Biochemist: How does a nanobody grip a site where exposed strands mix greasy side chains with charged ones, next to a very polar loop? The target is bacterial large ribosomal subunit protein uL24.

Target sequence: MKLHKNDTIKVLSGDDKGRTGKVTRLYPKENKVLVDGLNTYKKHLKNQSDQDSGGVVTLSRPLHVSKLQLICPQCHKPTRVTYSGTGSSKVRLCSKCHKPLTITTPKKTKK

Starting nanobody: EVQLVESGGGLVQPGGSLTLSCAASGSSFSSYFMAWYRQAPGKKRELVAGIDIHVSTGYMDSVKGRFTISRDNAKNSVYLQMNSLRAEDTAVYYCAAQDASSLYYSYWGQGTLVTVSS

Modelled complex:
Amino acid sequence: MKLHKNDTIKVLSGDDKGRTGKVTRLYPKENKVLVDGLNTYKKHLKNQSDQDSGGVVTLSRPLHVSKLQLICPQCHKPTRVTYSGTGSSKVRLCSKCHKPLTITTPKKTKK
Amino acid sequence: EVQLVESGGGLVQPGGSLTLSCAASGSSFSSYFMAWYRQAPGKKRELVAGIDIHVSTGYMDSVKGRFTISRDNAKNSVYLQMNSLRAEDTAVYYCAAQDASSLYYSYWGQGTLVTVSS
């Protein structure tokens, strides 16, 4: 799957068109991802007794990747995935700025 | 049939953090909607947070931004990370499980006490 956990995406169509969010979970078999706050529904939780309060929570359902566009974390533009390397050295690159789409920070041990 | 056991409660100062755990026994944990409830002395037991089978999360307004619910289906566990704790968060916290076909929670734990006090 081209999208990874922690990628930033923009929604291209549907009720959430134009909104952005961070990928929290992948569903590779269905080509879907979960993005908190997008593709939402309300779950109504009824009272079970006089001692319980009911409530409503807003939850997200997975979104199909065809509705999504990746936002490069380096150039901040909508982009496509290209690849460099093979096998275990294969790296996702931004098609526009050609930098890695996965940002790693220097470890504290570097002086 | 599912049994739920909460742990991780205790005494913590205002502004502090605490992580609650809920261990589930039995089959089909991954198919349940899971939630945390709490009950303060003299008050009704109220919903705090829920997490569905897709690991989508939802929060009541009183805890949004401070609490995080999570689940680990491999460990049959649900967690509640509580940050920026306040005196009003003092309560017995309950883990609950709901089968997808049920209108009500089918299983409840015995609860774990969280006290937020200086």

Structural biologist: It has to cover the nonpolar patches while giving partners to the polar groups it buries. Every structure and binding effect here is a model's prediction, presumably a reasonable guess but not a measurement. Numbering runs sequentially along each chain, without an antibody scheme. Each round starts from the best design so far, the template.

Biochemist: Take S56Q/Y104V first. What do the original residues touch?

Structural biologist: Binder S56, in CDR2, rests against target L34 and S60 and hydrogen bonds to the S60 backbone. Binder Y104, in CDR3, lies against target N47 and Q48. The pair ranks worse. The model cannot place this variant reliably, so neither change can be singled out.

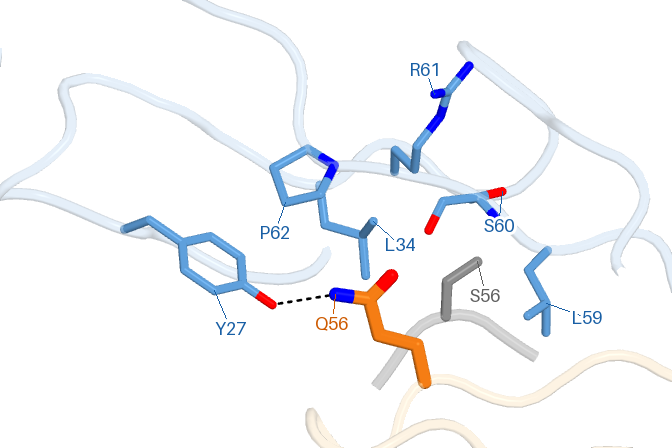
S56Q near target Y27, L34 and L59 to P62, with the old side chain gray, the new one orange and target residues blue. Here and below, any dashes link polar atoms that lie close in one sampled model; the text counts only contacts that most of the models share.

Biochemist: What about D52N in the binder's CDR2?

Structural biologist: The aspartate hydrogen bonds to target Y41 and leans on L59. With asparagine, predicted affinity rises, and D52N enters the template. It keeps the Y41 bond and adds one to the target's S60 backbone. An amide can donate hydrogen bonds where a carboxylate only accepts them, which probably suits this strand.

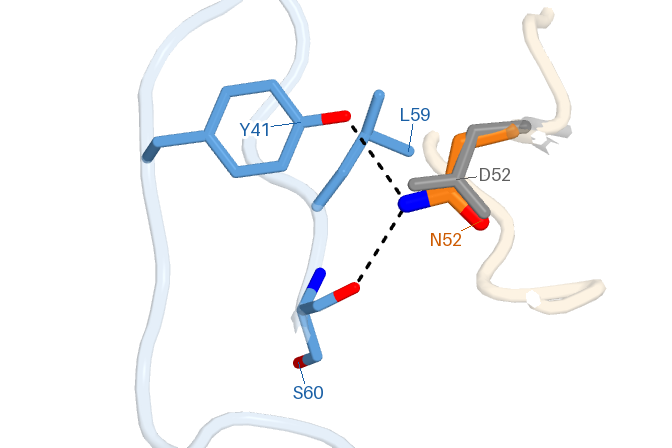
D52N beside target Y41, L59 and S60.

Biochemist: And V55D, further along that loop?

Structural biologist: The valine only grazes target R25. The prediction is essentially unchanged, so valine stays. Aspartate also just brushes R25, apparently too loosely for the opposite charges to make a useful pair.

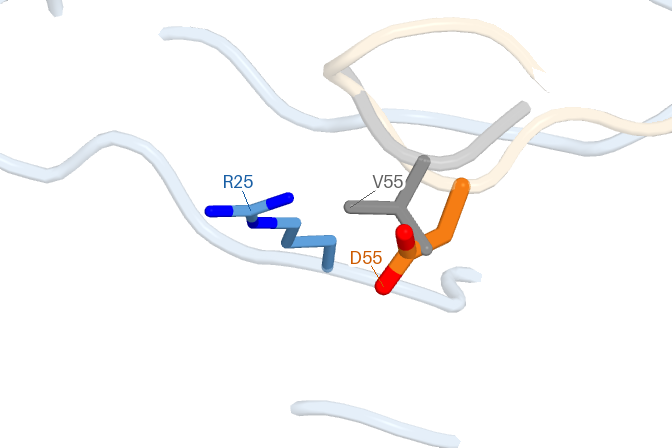
V55D next to target R25.

Biochemist: How does G50A/H54Y fare?

Structural biologist: Both sit in CDR2. Binder G50 scarcely reaches target L59, while H54 hydrogen bonds to target Y27 and contacts L34 and P62. The pair comes out ahead in the prediction, and both are carried forward. The alanine lightly touches target V57 and L59. The tyrosine lies against target Y27, R61 and P62, with a backbone hydrogen bond to Y27, and binder S56 picks up contact with target L34. Fuller packing may explain the gain, but the credit cannot be divided.

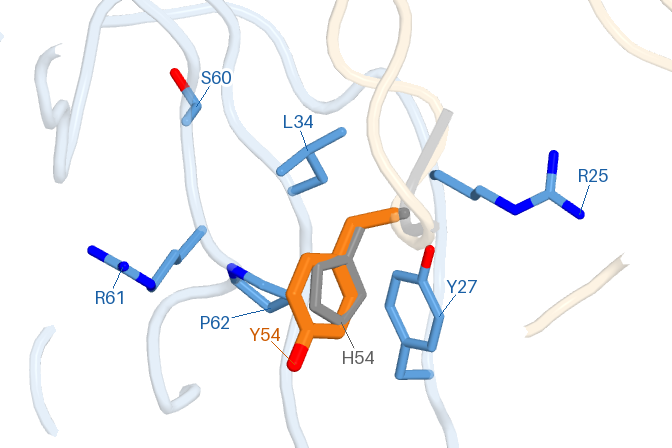
H54Y among target R25, Y27, L34, S60, R61 and P62.

Biochemist: What happens with G58N?

Structural biologist: This CDR2 glycine skims target V57, T58 and L59. The change is expected to hurt and is dropped. Asparagine does meet target V57 and hydrogen bond to the T58 backbone, while binder L47 shifts from target G55 to V57. Perhaps making room for a side chain disturbs the neighboring fit.

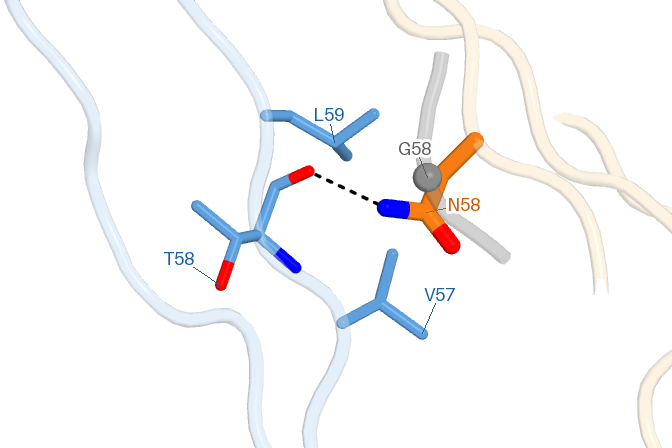
G58N alongside target V57, T58 and L59.

Biochemist: Over in CDR3, what does Y104E do?

Structural biologist: In this template the tyrosine has only a glancing contact with target Q48. The variant ranks about level and is not kept. Glutamate finds no lasting partner, which suggests that this side chain contributes little here.

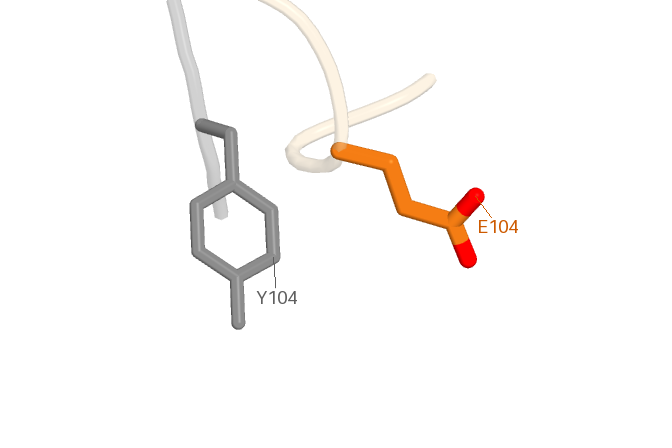
Y104E, with the old binder laid onto the new pose and no target residue near enough to draw.

Biochemist: Suppose the round is V55K/G58E.

Structural biologist: Binder V55 rests on target R25, and G58 lies lightly over target V57 to L59. Predicted affinity falls, so the template stands. Lysine puts a positive charge near target R25, glutamate presses on target V57, and binder L47 loses target G55. Charge repulsion, crowding or both could be responsible.

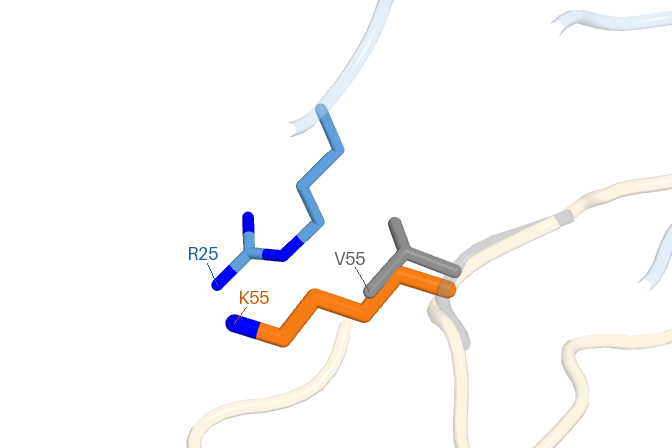
V55K beside target R25.

Biochemist: And Y104F, which removes the hydroxyl?

Structural biologist: Binder Y104 just brushes target Q48. The ranking hardly moves, and tyrosine remains. Phenylalanine makes the same faint contact, so the hydroxyl seems dispensable.

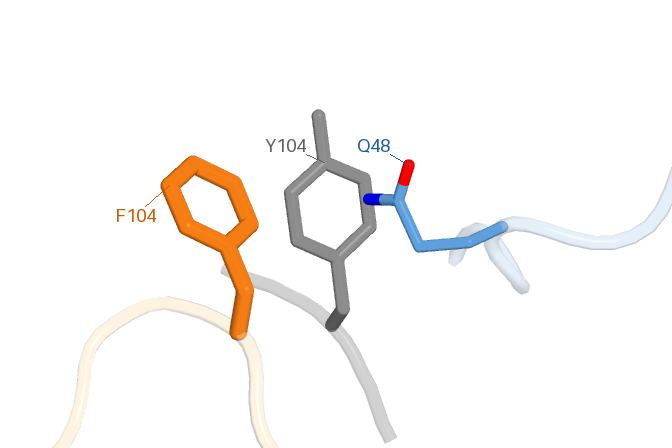
Y104F near target Q48, with the old binder laid onto the new pose.

Biochemist: Where does F33L/N52I land?

Structural biologist: Binder F33, in CDR1, sits against target K43, L45 and L59, and N52 hydrogen bonds to target Y41 and the S60 backbone. This pair comes out far behind in the prediction and is discarded. No dependable binding pose emerges. Isoleucine cannot make the amide's bonds, and leucine lacks the broad ring, but either loss could dominate.

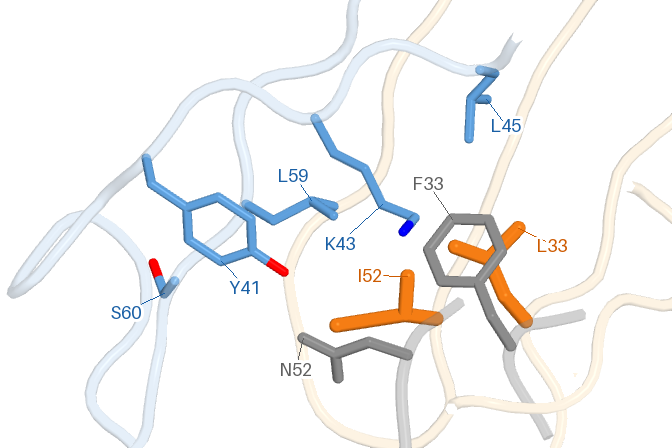
F33L/N52I with target Y41, K43, L45, L59 and S60.

Biochemist: What about N52K alone?

Structural biologist: It replaces the same amide bridging target Y41 and S60. Predicted affinity falls sharply, so asparagine stays. The model settles on no convincing arrangement; I infer that a long, charged side chain substitutes poorly for a short, neutral one.

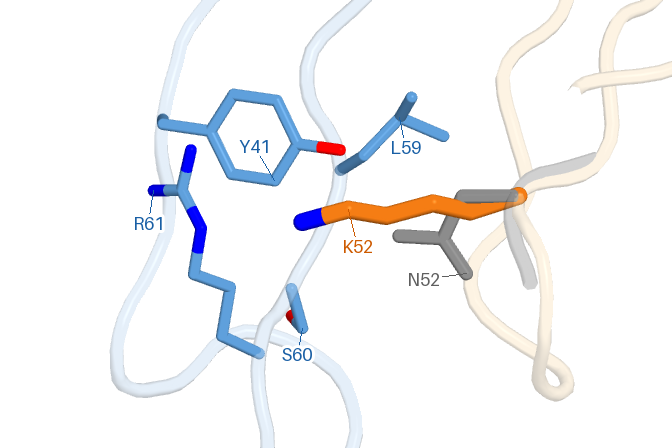
N52K laid onto the earlier design's pose, near target Y41, L59, S60 and R61.

Biochemist: How does T57V compare?

Structural biologist: This CDR2 threonine is at the fringe of target T58 and L59. The change is computed to be roughly neutral and is left out. Valine has a similar shape and the same marginal contacts, so the hydroxyl probably does little.

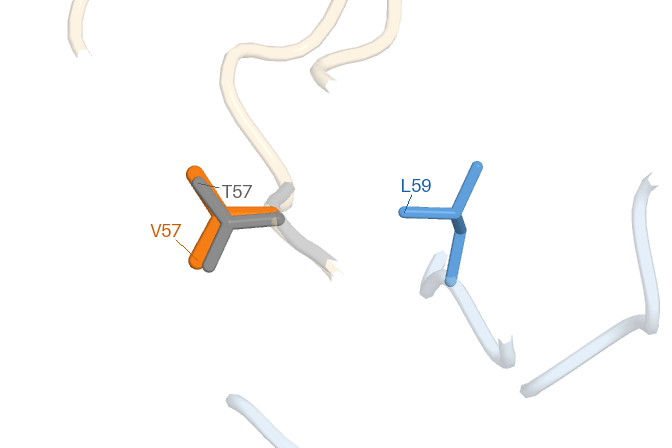
T57V beside target L59.

Biochemist: What does Y105N do in CDR3?

Structural biologist: In the template, that tyrosine makes only slight contact with target Q48. The change is expected to help, and it joins the template. Binder N105 has a backbone hydrogen bond with target Q48, and its neighbor Y104 now lies against target K46. The smaller residue may let the two loops settle together.

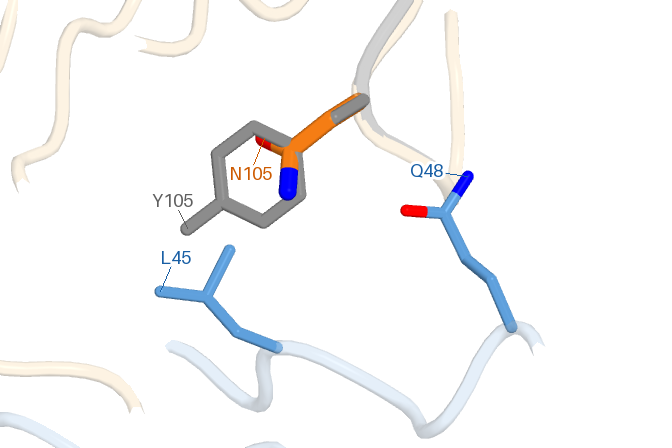
Y105N near target L45 and Q48.

Biochemist: Next, Y54D/L103D?

Structural biologist: Binder Y54 covers target Y27, R61 and P62, with a backbone hydrogen bond to Y27. Binder L103, in CDR3, hardly reaches target K46. The pair ranks far worse and is set aside. Binder D103 does gain a salt bridge, packing and a backbone-to-backbone bond with target K46. But D54 merely grazes target Y41, R61 and P62, binder N52 loses its bond to target S60, and binder L47 and V55 change partners. Losses around CDR2 plausibly outweigh the new contacts, though neither change is isolated.

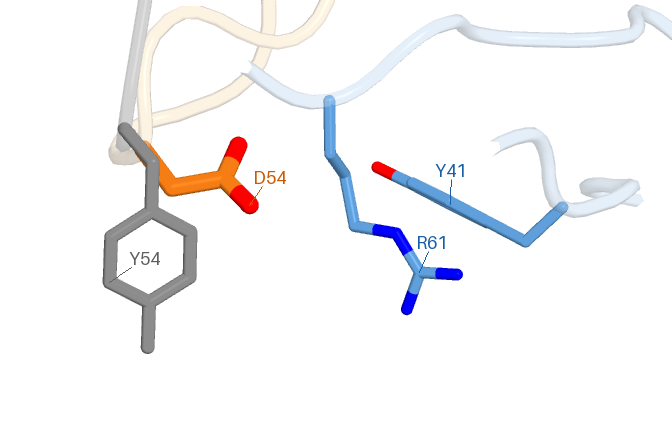
Y54D near target Y41 and R61, with the old binder laid onto the new pose.

Biochemist: What if the change is N52F?

Structural biologist: The asparagine's partners are again target Y41 and the S60 backbone. The swap is computed to be strongly unfavorable, and the template holds. There is no trustworthy pose to inspect, but a bulky ring without polar groups presumably cannot stand in for the amide.

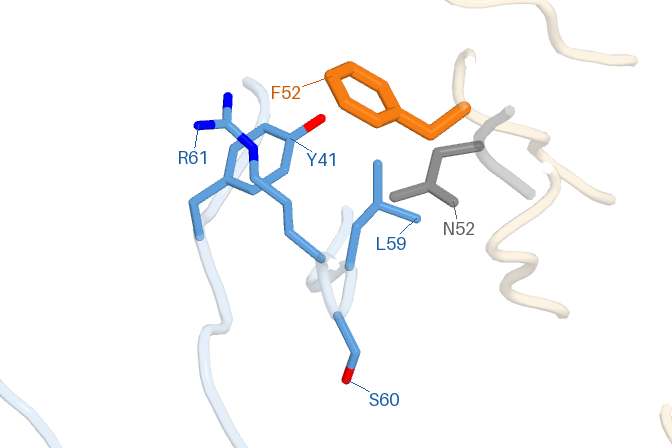
N52F among target Y41, L59, S60 and R61.

Biochemist: And N52H/G58W?

Structural biologist: Binder N52 has those same bonds, and G58 skims target V57 to L59. Predicted affinity drops steeply, so neither is kept. Histidine retains the bond to target Y41 and touches L59, but misses the S60 backbone. Tryptophan lies on target V57. In the binder framework, L47 and M60 both lose target G55, although Q39 gains a hydrogen bond to target Q51. The added bulk may shift the binder on the strand.

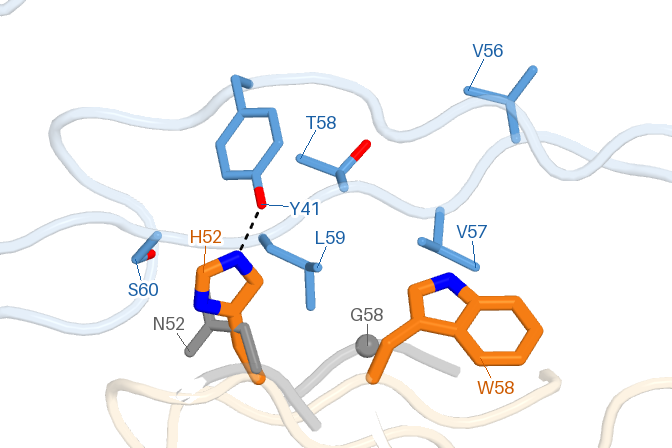
N52H/G58W with target Y41 and V56 to S60.

Biochemist: How about A50L/T57W?

Structural biologist: Binder A50 lightly touches target V57 and L59, as binder T57 does target T58 and L59. The variant ranks far behind the template and goes no further. Its placement is uncertain, so contacts offer no explanation. Both side chains grow considerably, making crowding a possibility.

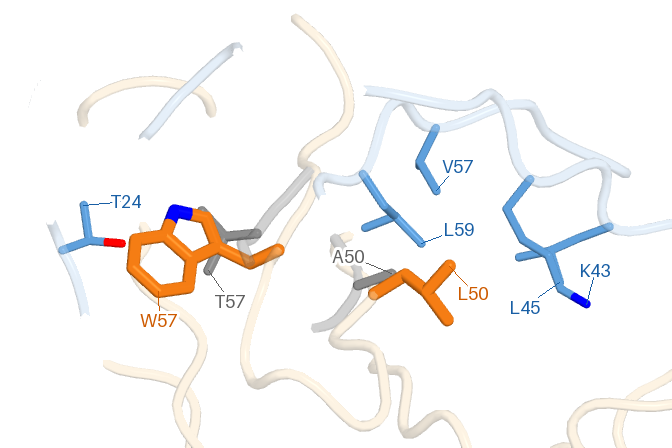
A50L/T57W with target T24, K43, L45, V57 and L59.

Biochemist: What comes of S56D?

Structural biologist: The serine nestles against target L34 and S60 and bonds to the S60 backbone. Aspartate is expected to hurt, so serine stays. The new residue keeps those contacts and adds target L59, so the contacts do not explain the result. Partly burying a charge might be the cost.

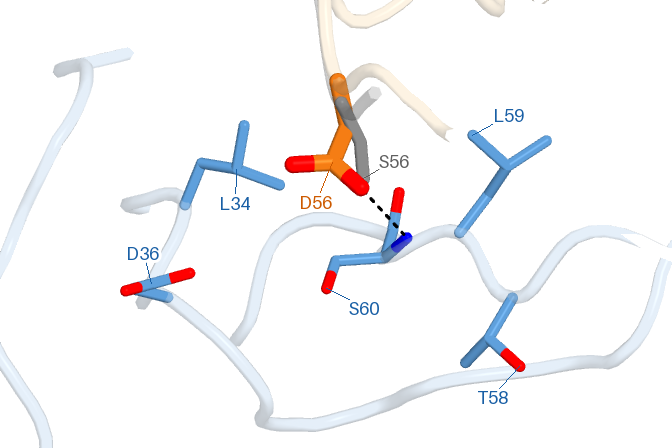
S56D near target L34, D36, T58, L59 and S60.

Biochemist: And Y54R?

Structural biologist: The binder's tyrosine spans target Y27, R61 and P62. Arginine comes out far behind in the prediction and is not adopted. It keeps the packing and backbone bond with target Y27 and forms a salt bridge with target E30. However, it leaves R61 and P62, and binder N52 loses its bond to target S60. As with the aspartate variant, losing the ring seems to unsettle CDR2.

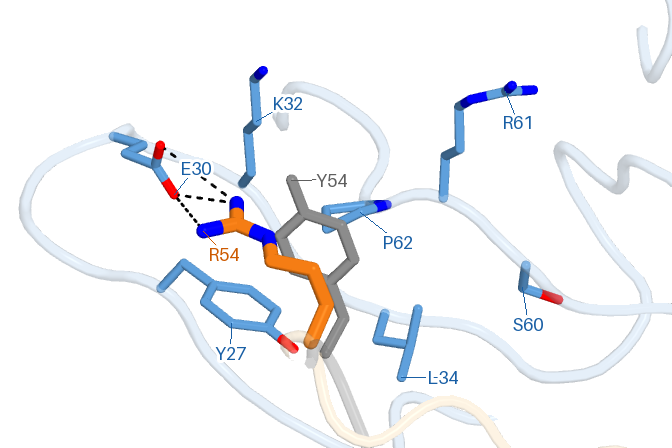
Y54R among target Y27, E30, L34, S60, R61 and P62.

Biochemist: Which design is best overall?

Structural biologist: The one carrying G50A/D52N/H54Y/Y105N. It ranks far better than the start, with moderate confidence in its predicted interface.

Final sequence: EVQLVESGGGLVQPGGSLTLSCAASGSSFSSYFMAWYRQAPGKKRELVAAINIYVSTGYMDSVKGRFTISRDNAKNSVYLQMNSLRAEDTAVYYCAAQDASSLYNSYWGQGTLVTVSS

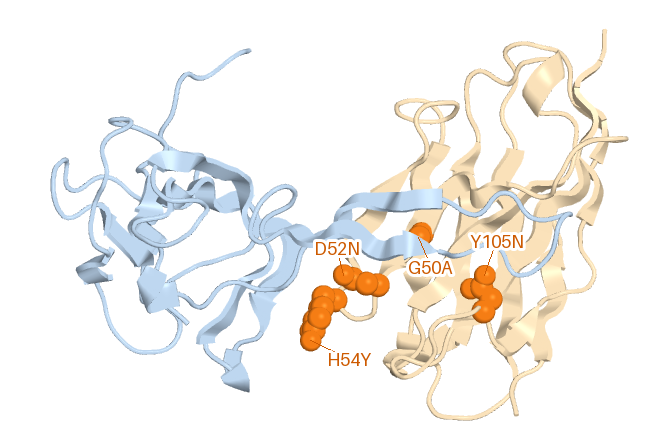
The whole final complex, with the target pale blue, the binder pale orange and side chains that differ from the start as orange spheres.

Biochemist: So what does this target want from a binder?

Structural biologist: The predictions favor a closely fitted CDR2. That means a compact, neutral amide at binder 52 for target Y41 and the S60 backbone, tyrosine at 54 across target Y27, R61 and P62, serine at 56 and glycine at 58. Alanine suits position 50, though its gain is seen only together with H54Y. In CDR3, asparagine is preferred to tyrosine at 105, beside target Q48.

Around these, binder F33 covers target K43, L45 and L59, and binder Q98 bonds to target K43. Framework K44 and R45 hold the target loop from D50 to S53, while binder L47, M60 and W108 add packing. None of those is varied alone, so their preferences remain open.

Binder positions 55, 57 and 104 tolerate the single changes tried, without benefit. The predictions argue against bulk or charge at 52, a charged replacement at 54, aspartate at 56 and larger residues at 58. They favor preserving the fit along the target's strands over gaining a salt bridge at its expense.